The target is the flagellar protein FliT from Nitrincola, or possibly one domain of it: MKNLMQLTHELGQLTSAAVKCCEDEDWQSLELYQEQRAVVLQALKEQLEQAPLVERDTAEAFREVIEATRLADQRIEAEVRAKRQQLMEEHSELQKTDKARRAYTRFD

The starting binder is a nanobody (VHH): QVQLQESGGGLVQAGGSLRLTCALSERNSDIIFMGWFRQPPGKEREFVASLVWRNGSAHYTDSVKGRFTISRDNAENTLYLQMNSLKTEDTAVYYCAALMIDRRRGGLISMYWGQGTQVTVSS

The predicted pose of the binder on its target:
């Protein structure tokens, strides 16, 4: 069974990989890393719930881990949203150009 | 960035003891865990022990429980691994590791490794 340090390390590695996928515009790999991150995050939460004596300082360390994860998620979601908006704008511009080209062709 | 320097490895007979030391280049409040990992010959690196840095709470892999003790000094500059009742199966390169929130990387969680120290247990 993986311990809290190992799970936190895995979460950190997957989060860094997901951020890099955004920078590289590798959206397919991003989806795979996000699935793996969810599994590791759930395992972390389950271990915390099953711990018979969770000390206050240990709980605070995990609040920091959860907050860092949430902030990384916000970065990833913002990058995905920006990319989707860019693609929608490019599609709209392409349709405008195509309509204009077809209009000229019809009046040739 | 934080640098980790291990020492205390060497050759020891089975049943003997060694104390590994990991010196931190600087005190760092962003450290969440410190730990020891080891890589036995021909095998992958494996977890040995961890310490919640803030309060000293320890966790161990099963094969070392009761034999190994992870600890830190009061100044929080040094991590220790006291290894007692050593077995030939404990032969490995031992690595110190720090898991921290890395402010230089936008608050991502990062792991930093030492270069390792060889522990060889002869029968």
């Amino acid at each position: 069974m993986k311990n809290l340090m190992q799970l936190t390390h895995e979460l950190g590695q997957l989060t860094s990989a997901a951020v890099k996928c955004c920078e590289d515009e590798d959206w397919q790999s991003l989806e795979l890393y996000q699935e793996q991150r969810a599994v590791v995050l759930q395992a972390l939460k389950e271990q915390l719930e099953q711990a018979p004596l969770v000390e206050r300082d240990t709980a605070e360390a995990f609040r920091e881990v959860i907050e860092a994860t949430r902030l990384a998620d916000q970065r990833i979601e913002a990058e995905v949203r920006a990319k989707r908006q860019q693609l929608m704008e490019e599609h709209s511009e392409l349709q405008k150009t195509d309509k204009a080209r077809r209009a000229y062709t019809r009046f040739d | 960035q934080v640098q980790l320097q291990e020492s205390g490895g060497g050759l020891v007979q089975a049943g003997g003891s060694l104390r590994l030391t990991c010196a931190l280049s600087e005190r760092n409040s962003d450290i969440i865990f410190m730990g020891w990992f080891r890589q036995p010959p021909g095998k992958e690196r494996e977890f040995v022990a961890s310490l919640v840095w803030r309060n000293g709470s320890a966790h161990y892999t099963d094969s070392v429980k009761g034999r190994f003790t992870i600890s830190r000094d009061n100044a929080e500059n040094t991590l220790y691994l006291q290894m007692n009742s050593l077995k030939t199966e404990d032969t490995a390169v031992y690595y110190c590791a720090a898991l921290m929130i890395d402010r230089r990387r936008g608050g991502l969680i990062s792991m930093y490794w030492g270069q390792g120290t060889q522990v060889t247990v002869s029968s």

The site lies on two helical stretches of FliT, from Met5 to Val19 and from Asp57 to Arg75, together with the loop residues Asn3 and Glu55. It combines nonpolar side chains, such as Met5, Ala61 and Val65, with the polar His9 and Gln13 and an acidic patch of Asp57, Glu60 and Glu64. The nanobody initially faces the acidic patch with CDR2, while residues from all three CDRs and the framework gather around Met5.

Numbering is sequential along each chain and follows no antibody scheme. All structures and outcomes here are computed, and none has been measured in the laboratory. Every mutation is in the nanobody, and each variant is built on and compared with the current lead, which at first is the starting design.

## Arg54Lys + Leu99Asp

The calculation disfavors Arg54Lys + Leu99Asp. In CDR2, Arg54 rests against FliT's Asp57 and forms salt bridges with Glu60 and Glu64, whereas lysine keeps only the bridge to Glu60. In CDR3, aspartate retains the leucine's contacts with target Met5 and Thr8 but loses His9, and the nanobody's Met111 leaves Met5. Reduced charge pairing or a carboxylate beside nonpolar surface could each be responsible.

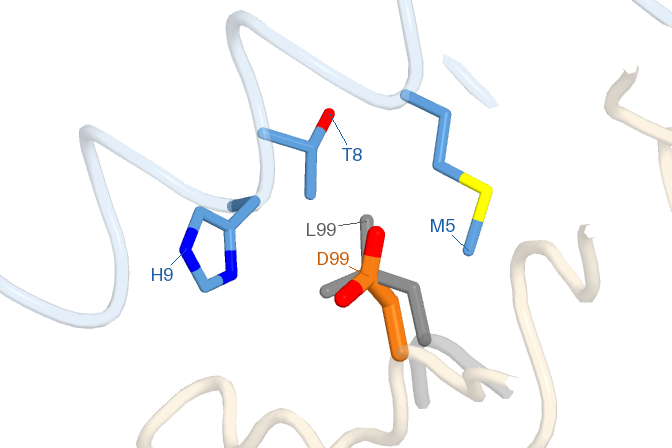
Leu99Asp beside FliT's Met5, Thr8 and His9, with the old side chain gray, the new one orange and target residues blue. These views use one predicted model apiece and draw its polar contacts as dashes; a bond that most other predictions lack is treated as absent in the text.

## Met111Leu

Predicted binding is much weaker with Met111Leu. The CDR3 methionine lies against target Met5 and His9, and the variant cannot be placed reliably on FliT. Leucine is similarly hydrophobic, but its branched side chain may fit poorly where an unbranched, flexible one can adapt.

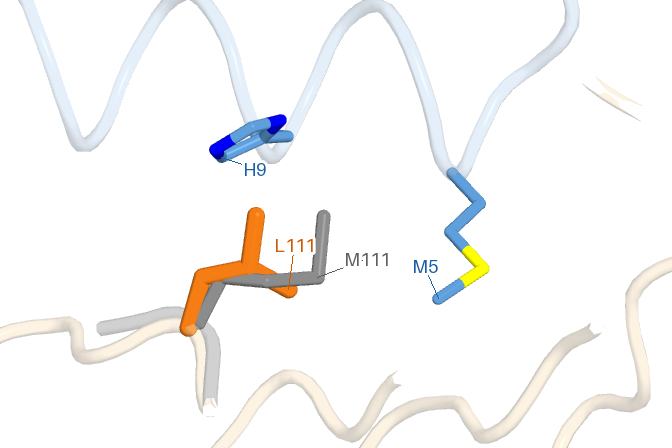
Met111Leu laid onto the earlier design's pose, near target Met5 and His9.

## Phe33Leu + Arg105Ile

Phe33Leu + Arg105Ile is predicted to destabilize the complex markedly. Phe33 in CDR1 covers FliT's Leu4 and Met5, and Arg105 in CDR3 hydrogen-bonds to its Ser16. Leucine offers less surface than the ring, and the isoleucine side chain cannot form a hydrogen bond. No dependable pose emerges, and the two effects cannot be separated.

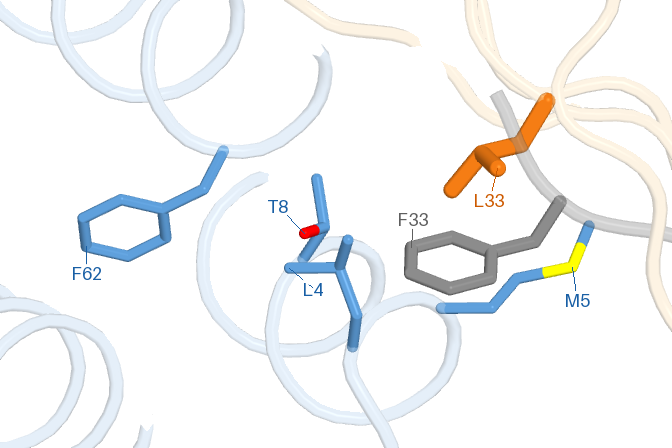
Phe33Leu with target Leu4, Met5, Thr8 and Phe62.

## Phe33Lys

On its own, Phe33Lys weakens predicted binding and leaves the binding geometry uncertain. The ring that meets target Leu4 and Met5 gives way to a flexible, charged chain, which plausibly suits this hydrophobic surface less well.

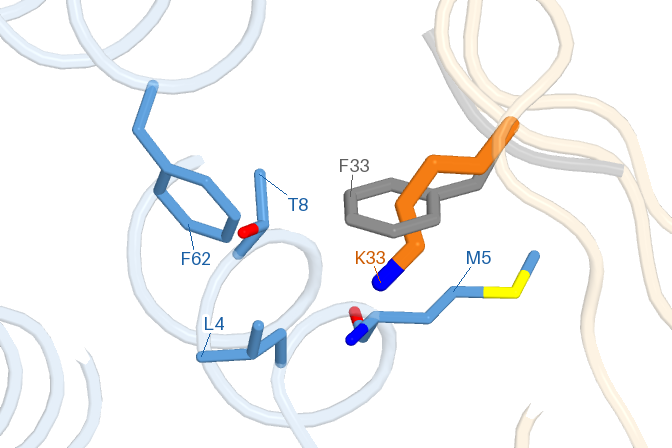
Phe33Lys superimposed on the earlier pose, with target Leu4, Met5, Thr8 and Phe62.

## Ser50Glu

Ser50Glu is disfavored by the calculation. The CDR2 serine touches FliT's Met5, while glutamate contacts both Leu4 and Met5 and hydrogen-bonds to their backbone. The nanobody's framework residue Phe47, however, loses target Gln6. The new bonds may not repay the cost of fitting a larger, charged group into this space.

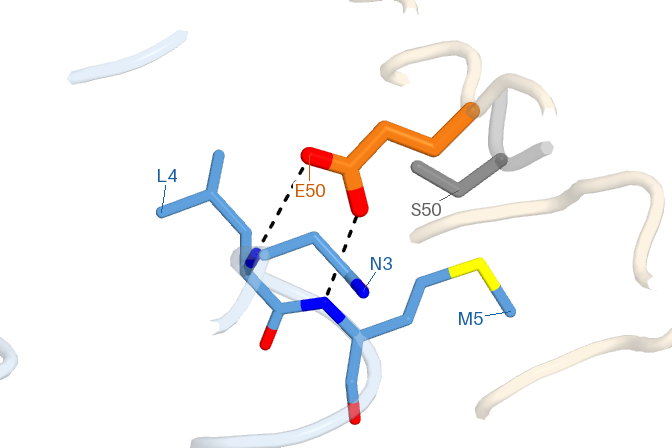
Ser50Glu beside target Asn3, Leu4 and Met5.

## Arg54Leu

With Arg54Leu, predicted binding is weaker, and no pose can be assigned with confidence. Leucine cannot reproduce the arginine's salt bridges to target Glu60 and Glu64. It would also present a hydrocarbon to the acidic patch, probably a poor match for carboxylates that need water or polar partners.

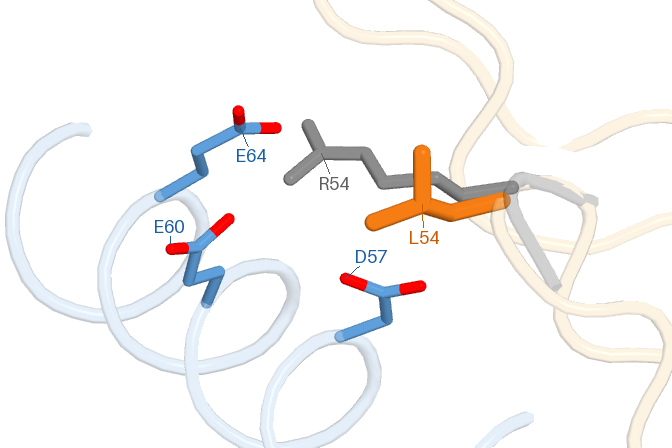
Arg54Leu laid onto the earlier pose, facing target Asp57, Glu60 and Glu64.

## Asn55Ser + Gly107Val

Asn55Ser + Gly107Val leaves predicted binding essentially unchanged. In CDR2, the shorter serine stays against FliT's Asp57 but gives up the asparagine's hydrogen bond to Glu55. In CDR3, Gly107 only grazes target Ala68, whereas valine packs against Ala68 and Leu71. The loss and gain may cancel, or both may be minor. Neither mutation is kept.

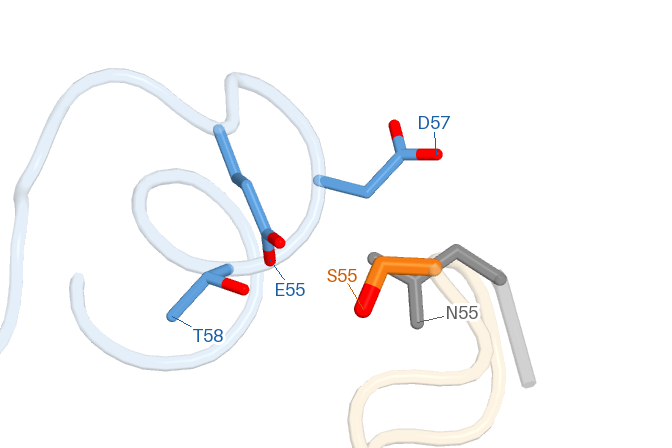
Asn55Ser with target Glu55, Asp57 and Thr58.

## Val52His + Gly106Asp

The calculation is largely indifferent to Val52His + Gly106Asp. Val52 in CDR2 only brushes FliT's Thr58, while histidine contacts Ala61 and hydrogen-bonds to Glu64. In CDR3, aspartate turns the glycine's faint contact with target Arg75 into a salt bridge, and elsewhere the nanobody's Ser57 meets target Asp57. These polar pairings may merely replace interactions with water, and the variant is set aside.

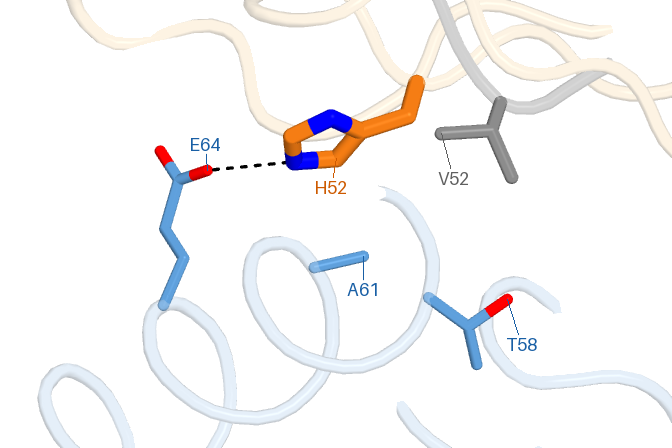
Val52His with target Thr58, Ala61 and Glu64.

## Phe33Gly + Arg54Gly

Phe33Gly + Arg54Gly is strongly disfavored by the calculation, and the variant finds no reliable pose. It removes both the ring against FliT's Leu4 and Met5 and the charge paired with Glu60 and Glu64. Glycine may also loosen the two loops. How much each mutation contributes is not resolved.

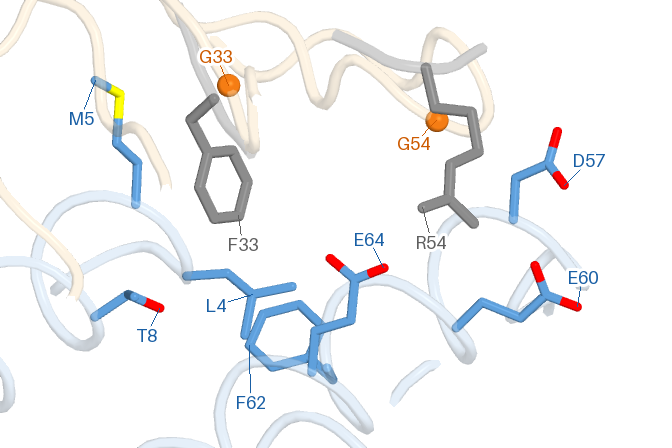
Phe33Gly + Arg54Gly on the earlier pose, with target Leu4, Met5, Thr8, Asp57, Glu60, Phe62 and Glu64.

## Arg54Tyr

Predicted binding becomes much weaker with Arg54Tyr, and the nanobody's placement is uncertain. Tyrosine can donate a hydrogen bond but has no positive charge to offer target Glu60 and Glu64. Its rigid ring may also be awkward to accommodate against the acidic patch, which could explain why it fares worse than leucine.

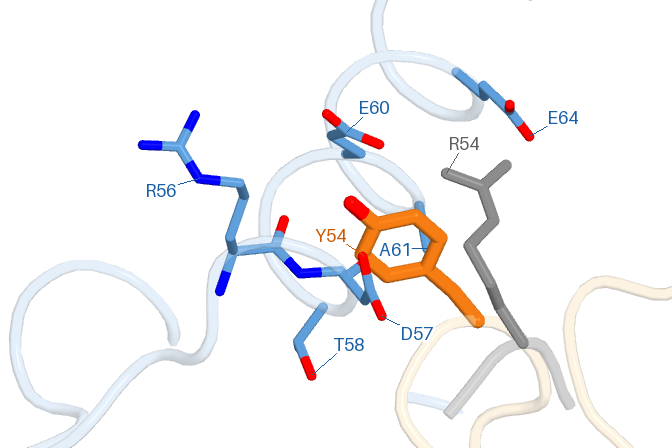
Arg54Tyr laid onto the earlier pose, among target Arg56, Asp57, Thr58, Glu60, Ala61 and Glu64.

## Gly35Lys

Gly35Lys has no appreciable effect on predicted binding. Where the CDR1 glycine scarcely reaches FliT's Met5, lysine hydrogen-bonds to the Met5 backbone and to Thr8, and the pose shifts. The nanobody's Phe37 moves from target Met5 to His9 and its Phe47 from Asn3 to Met5, while its Val52 gains Thr58 and its Phe33 loses Leu4. This appears to be an even exchange, and the starting design remains the current lead.

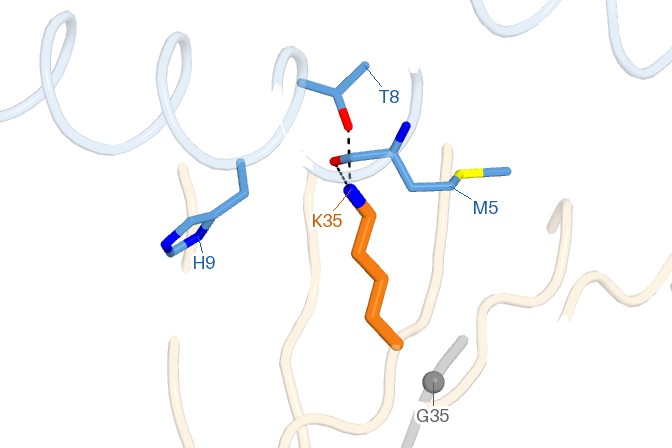
Gly35Lys beside target Met5, Thr8 and His9.

## Phe33Tyr + Gly106Ser

Phe33Tyr + Gly106Ser is predicted to destabilize the complex severely, with no trustworthy pose. Tyrosine adds a hydroxyl to the ring lying against FliT's Leu4 and Met5, and serine replaces a glycine that hardly contacts Arg75. Since position 106 accepted aspartate alongside Val52His, the tyrosine hydroxyl is the likelier problem, although this pair does not isolate it.

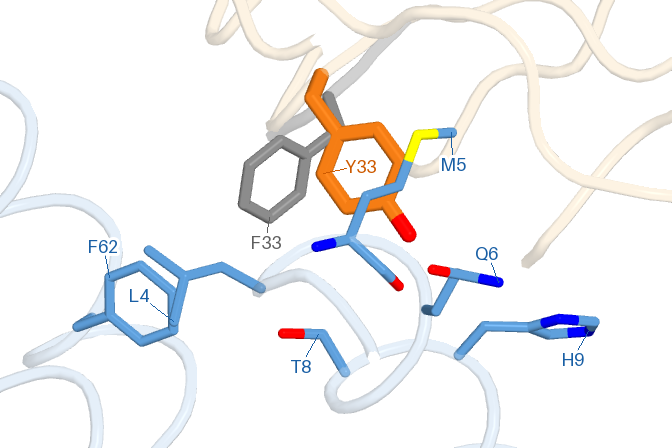
Phe33Tyr superimposed on the earlier pose, with target Leu4, Met5, Gln6, Thr8, His9 and Phe62.

## Ser110Tyr

Ser110Tyr is favored by the calculation and becomes the current lead. The CDR3 serine has no consistent target contact, and even tyrosine only skims FliT's Ser16, so direct contact explains little. Elsewhere, the nanobody's Phe33 trades target Leu4 for Val65, its Phe37 trades Met5 for His9, its Phe47 releases Asn3, and its Ser50 gains a hydrogen bond to His9. The tyrosine may therefore act indirectly, by changing how the nanobody sits on the helices.

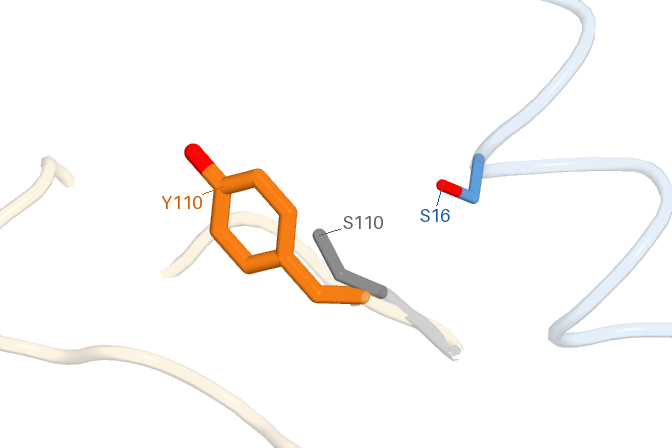
Ser110Tyr near target Ser16, with the old binder laid onto the new pose.

## Ser57Asn + Met111Glu

Predicted binding is stronger with Ser57Asn + Met111Glu, and both mutations join Ser110Tyr in the current lead. In CDR2, asparagine forms a hydrogen bond to FliT's Thr58, which the serine barely reaches. Met111 by now lies against target His9 and Gln13, and glutamate preserves that packing while hydrogen-bonding to both. Like methionine, and unlike leucine, it has no branch before its tip, and it adds acceptors suited to these polar neighbors. The nanobody's Arg54 loses its bridge to target Glu64. Either mutation, or both, may supply the gain.

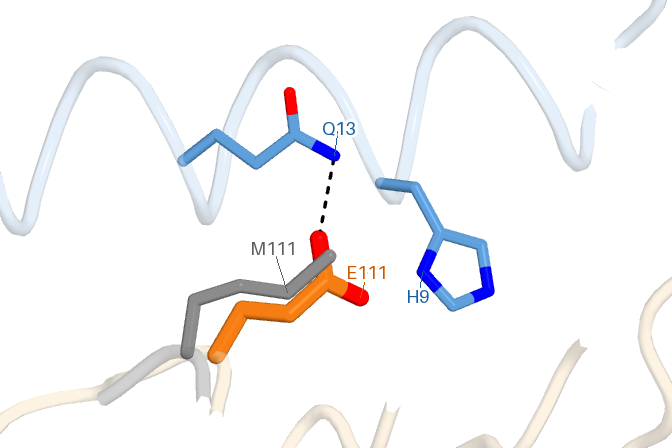
Met111Glu with target His9 and Gln13.

## Ser50Ile

The calculation strongly disfavors Ser50Ile. Serine now contacts FliT's Met5 and His9 and hydrogen-bonds to the latter, whereas isoleucine keeps only Met5. The nanobody's Phe37 also loses target His9, and its Phe47 loses Gln6. Other changes do not compensate: its Arg54 regains target Glu64, its His59 meets Met1, and its Asn57 takes over the bond to Glu55 from Asn55. Together with Ser50Glu, this suggests that position 50 needs a small side chain.

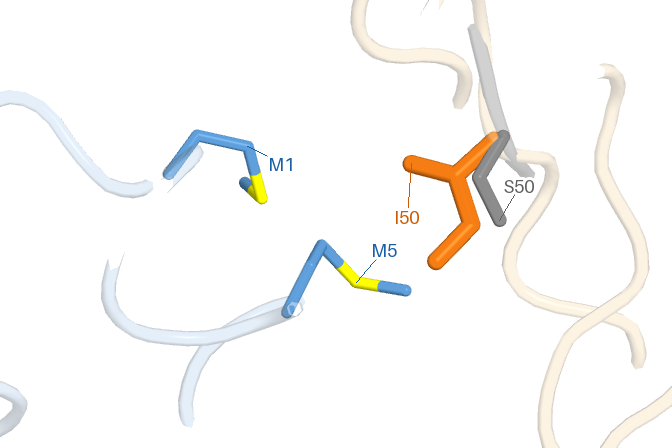
Ser50Ile near target Met1 and Met5, with the old binder laid onto the new pose.

## Arg54Gly

Arg54Gly alone makes little difference to predicted binding and is not carried forward. Arginine in the current lead forms salt bridges with FliT's Asp57 and Glu60, while glycine makes no lasting contact. The nanobody's His59 gains target Phe62, and its Asn57 loses the bond to Thr58. The remodeled interface may depend less on this charge. Alternatively, leucine and tyrosine may have suffered mainly from placing hydrophobic bulk beside the acids, which glycine avoids.

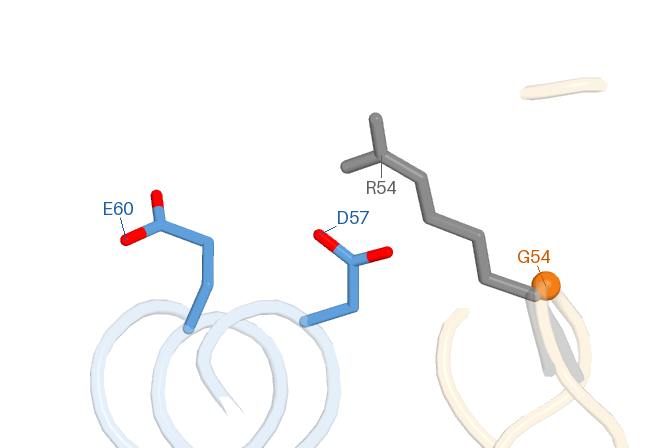
Arg54Gly opposite target Asp57 and Glu60.

## What the predictions favor

The best design carries Ser57Asn + Ser110Tyr + Met111Glu. Its interface is confidently modeled, and its predicted binding is much stronger than that of the starting nanobody.

Its sequence is: QVQLQESGGGLVQAGGSLRLTCALSERNSDIIFMGWFRQPPGKEREFVASLVWRNGNAHYTDSVKGRFTISRDNAENTLYLQMNSLKTEDTAVYYCAALMIDRRRGGLIYEYWGQGTQVTVSS

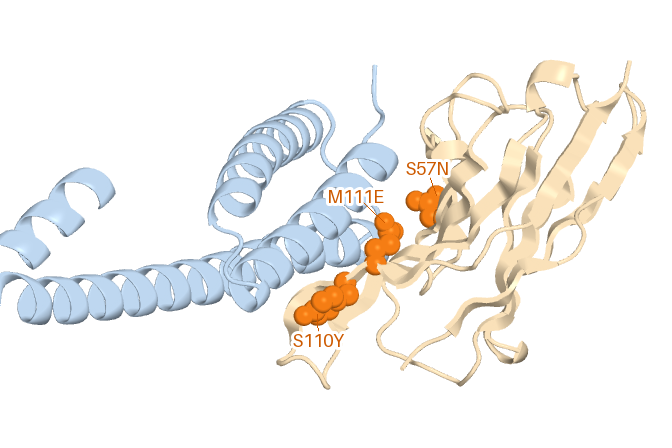
The whole final complex, with FliT pale blue, the nanobody pale orange and the side chains that differ from the start as orange spheres.

The predictions favor a hydrophobic center spanning both helical stretches. The nanobody's Phe33 contacts FliT's Met5, Thr8, Ala61, Phe62 and Val65, and every variant replacing it is disfavored, though only lysine is examined alone. The nanobody's Leu99, Leu108 and Ile109 extend this nonpolar cover across target Gly12, Val19, Val65, Ala68 and Ala72, while its Phe37 and Phe47 cover His9 and Met5.

Around this center, the calculation favors polar groups that fit closely. A small serine at nanobody position 50 and a glutamate at 111 both hydrogen-bond to FliT's His9, with the glutamate also reaching Gln13. Asparagines at nanobody positions 55 and 57 engage target Thr58, and tyrosine at 110 appears to help indirectly. Arginine at 54 suits the acidic patch, although it can give way to glycine in the final design.

The changes to avoid are larger side chains at nanobody position 50, a charge or loss of the phenylalanine at 33, leucine at 111, and hydrophobic bulk at 54. Additional hydrogen bonds and salt bridges do not by themselves ensure stronger predicted binding, and they are best judged alongside what happens to the packing around FliT's Met5 and His9.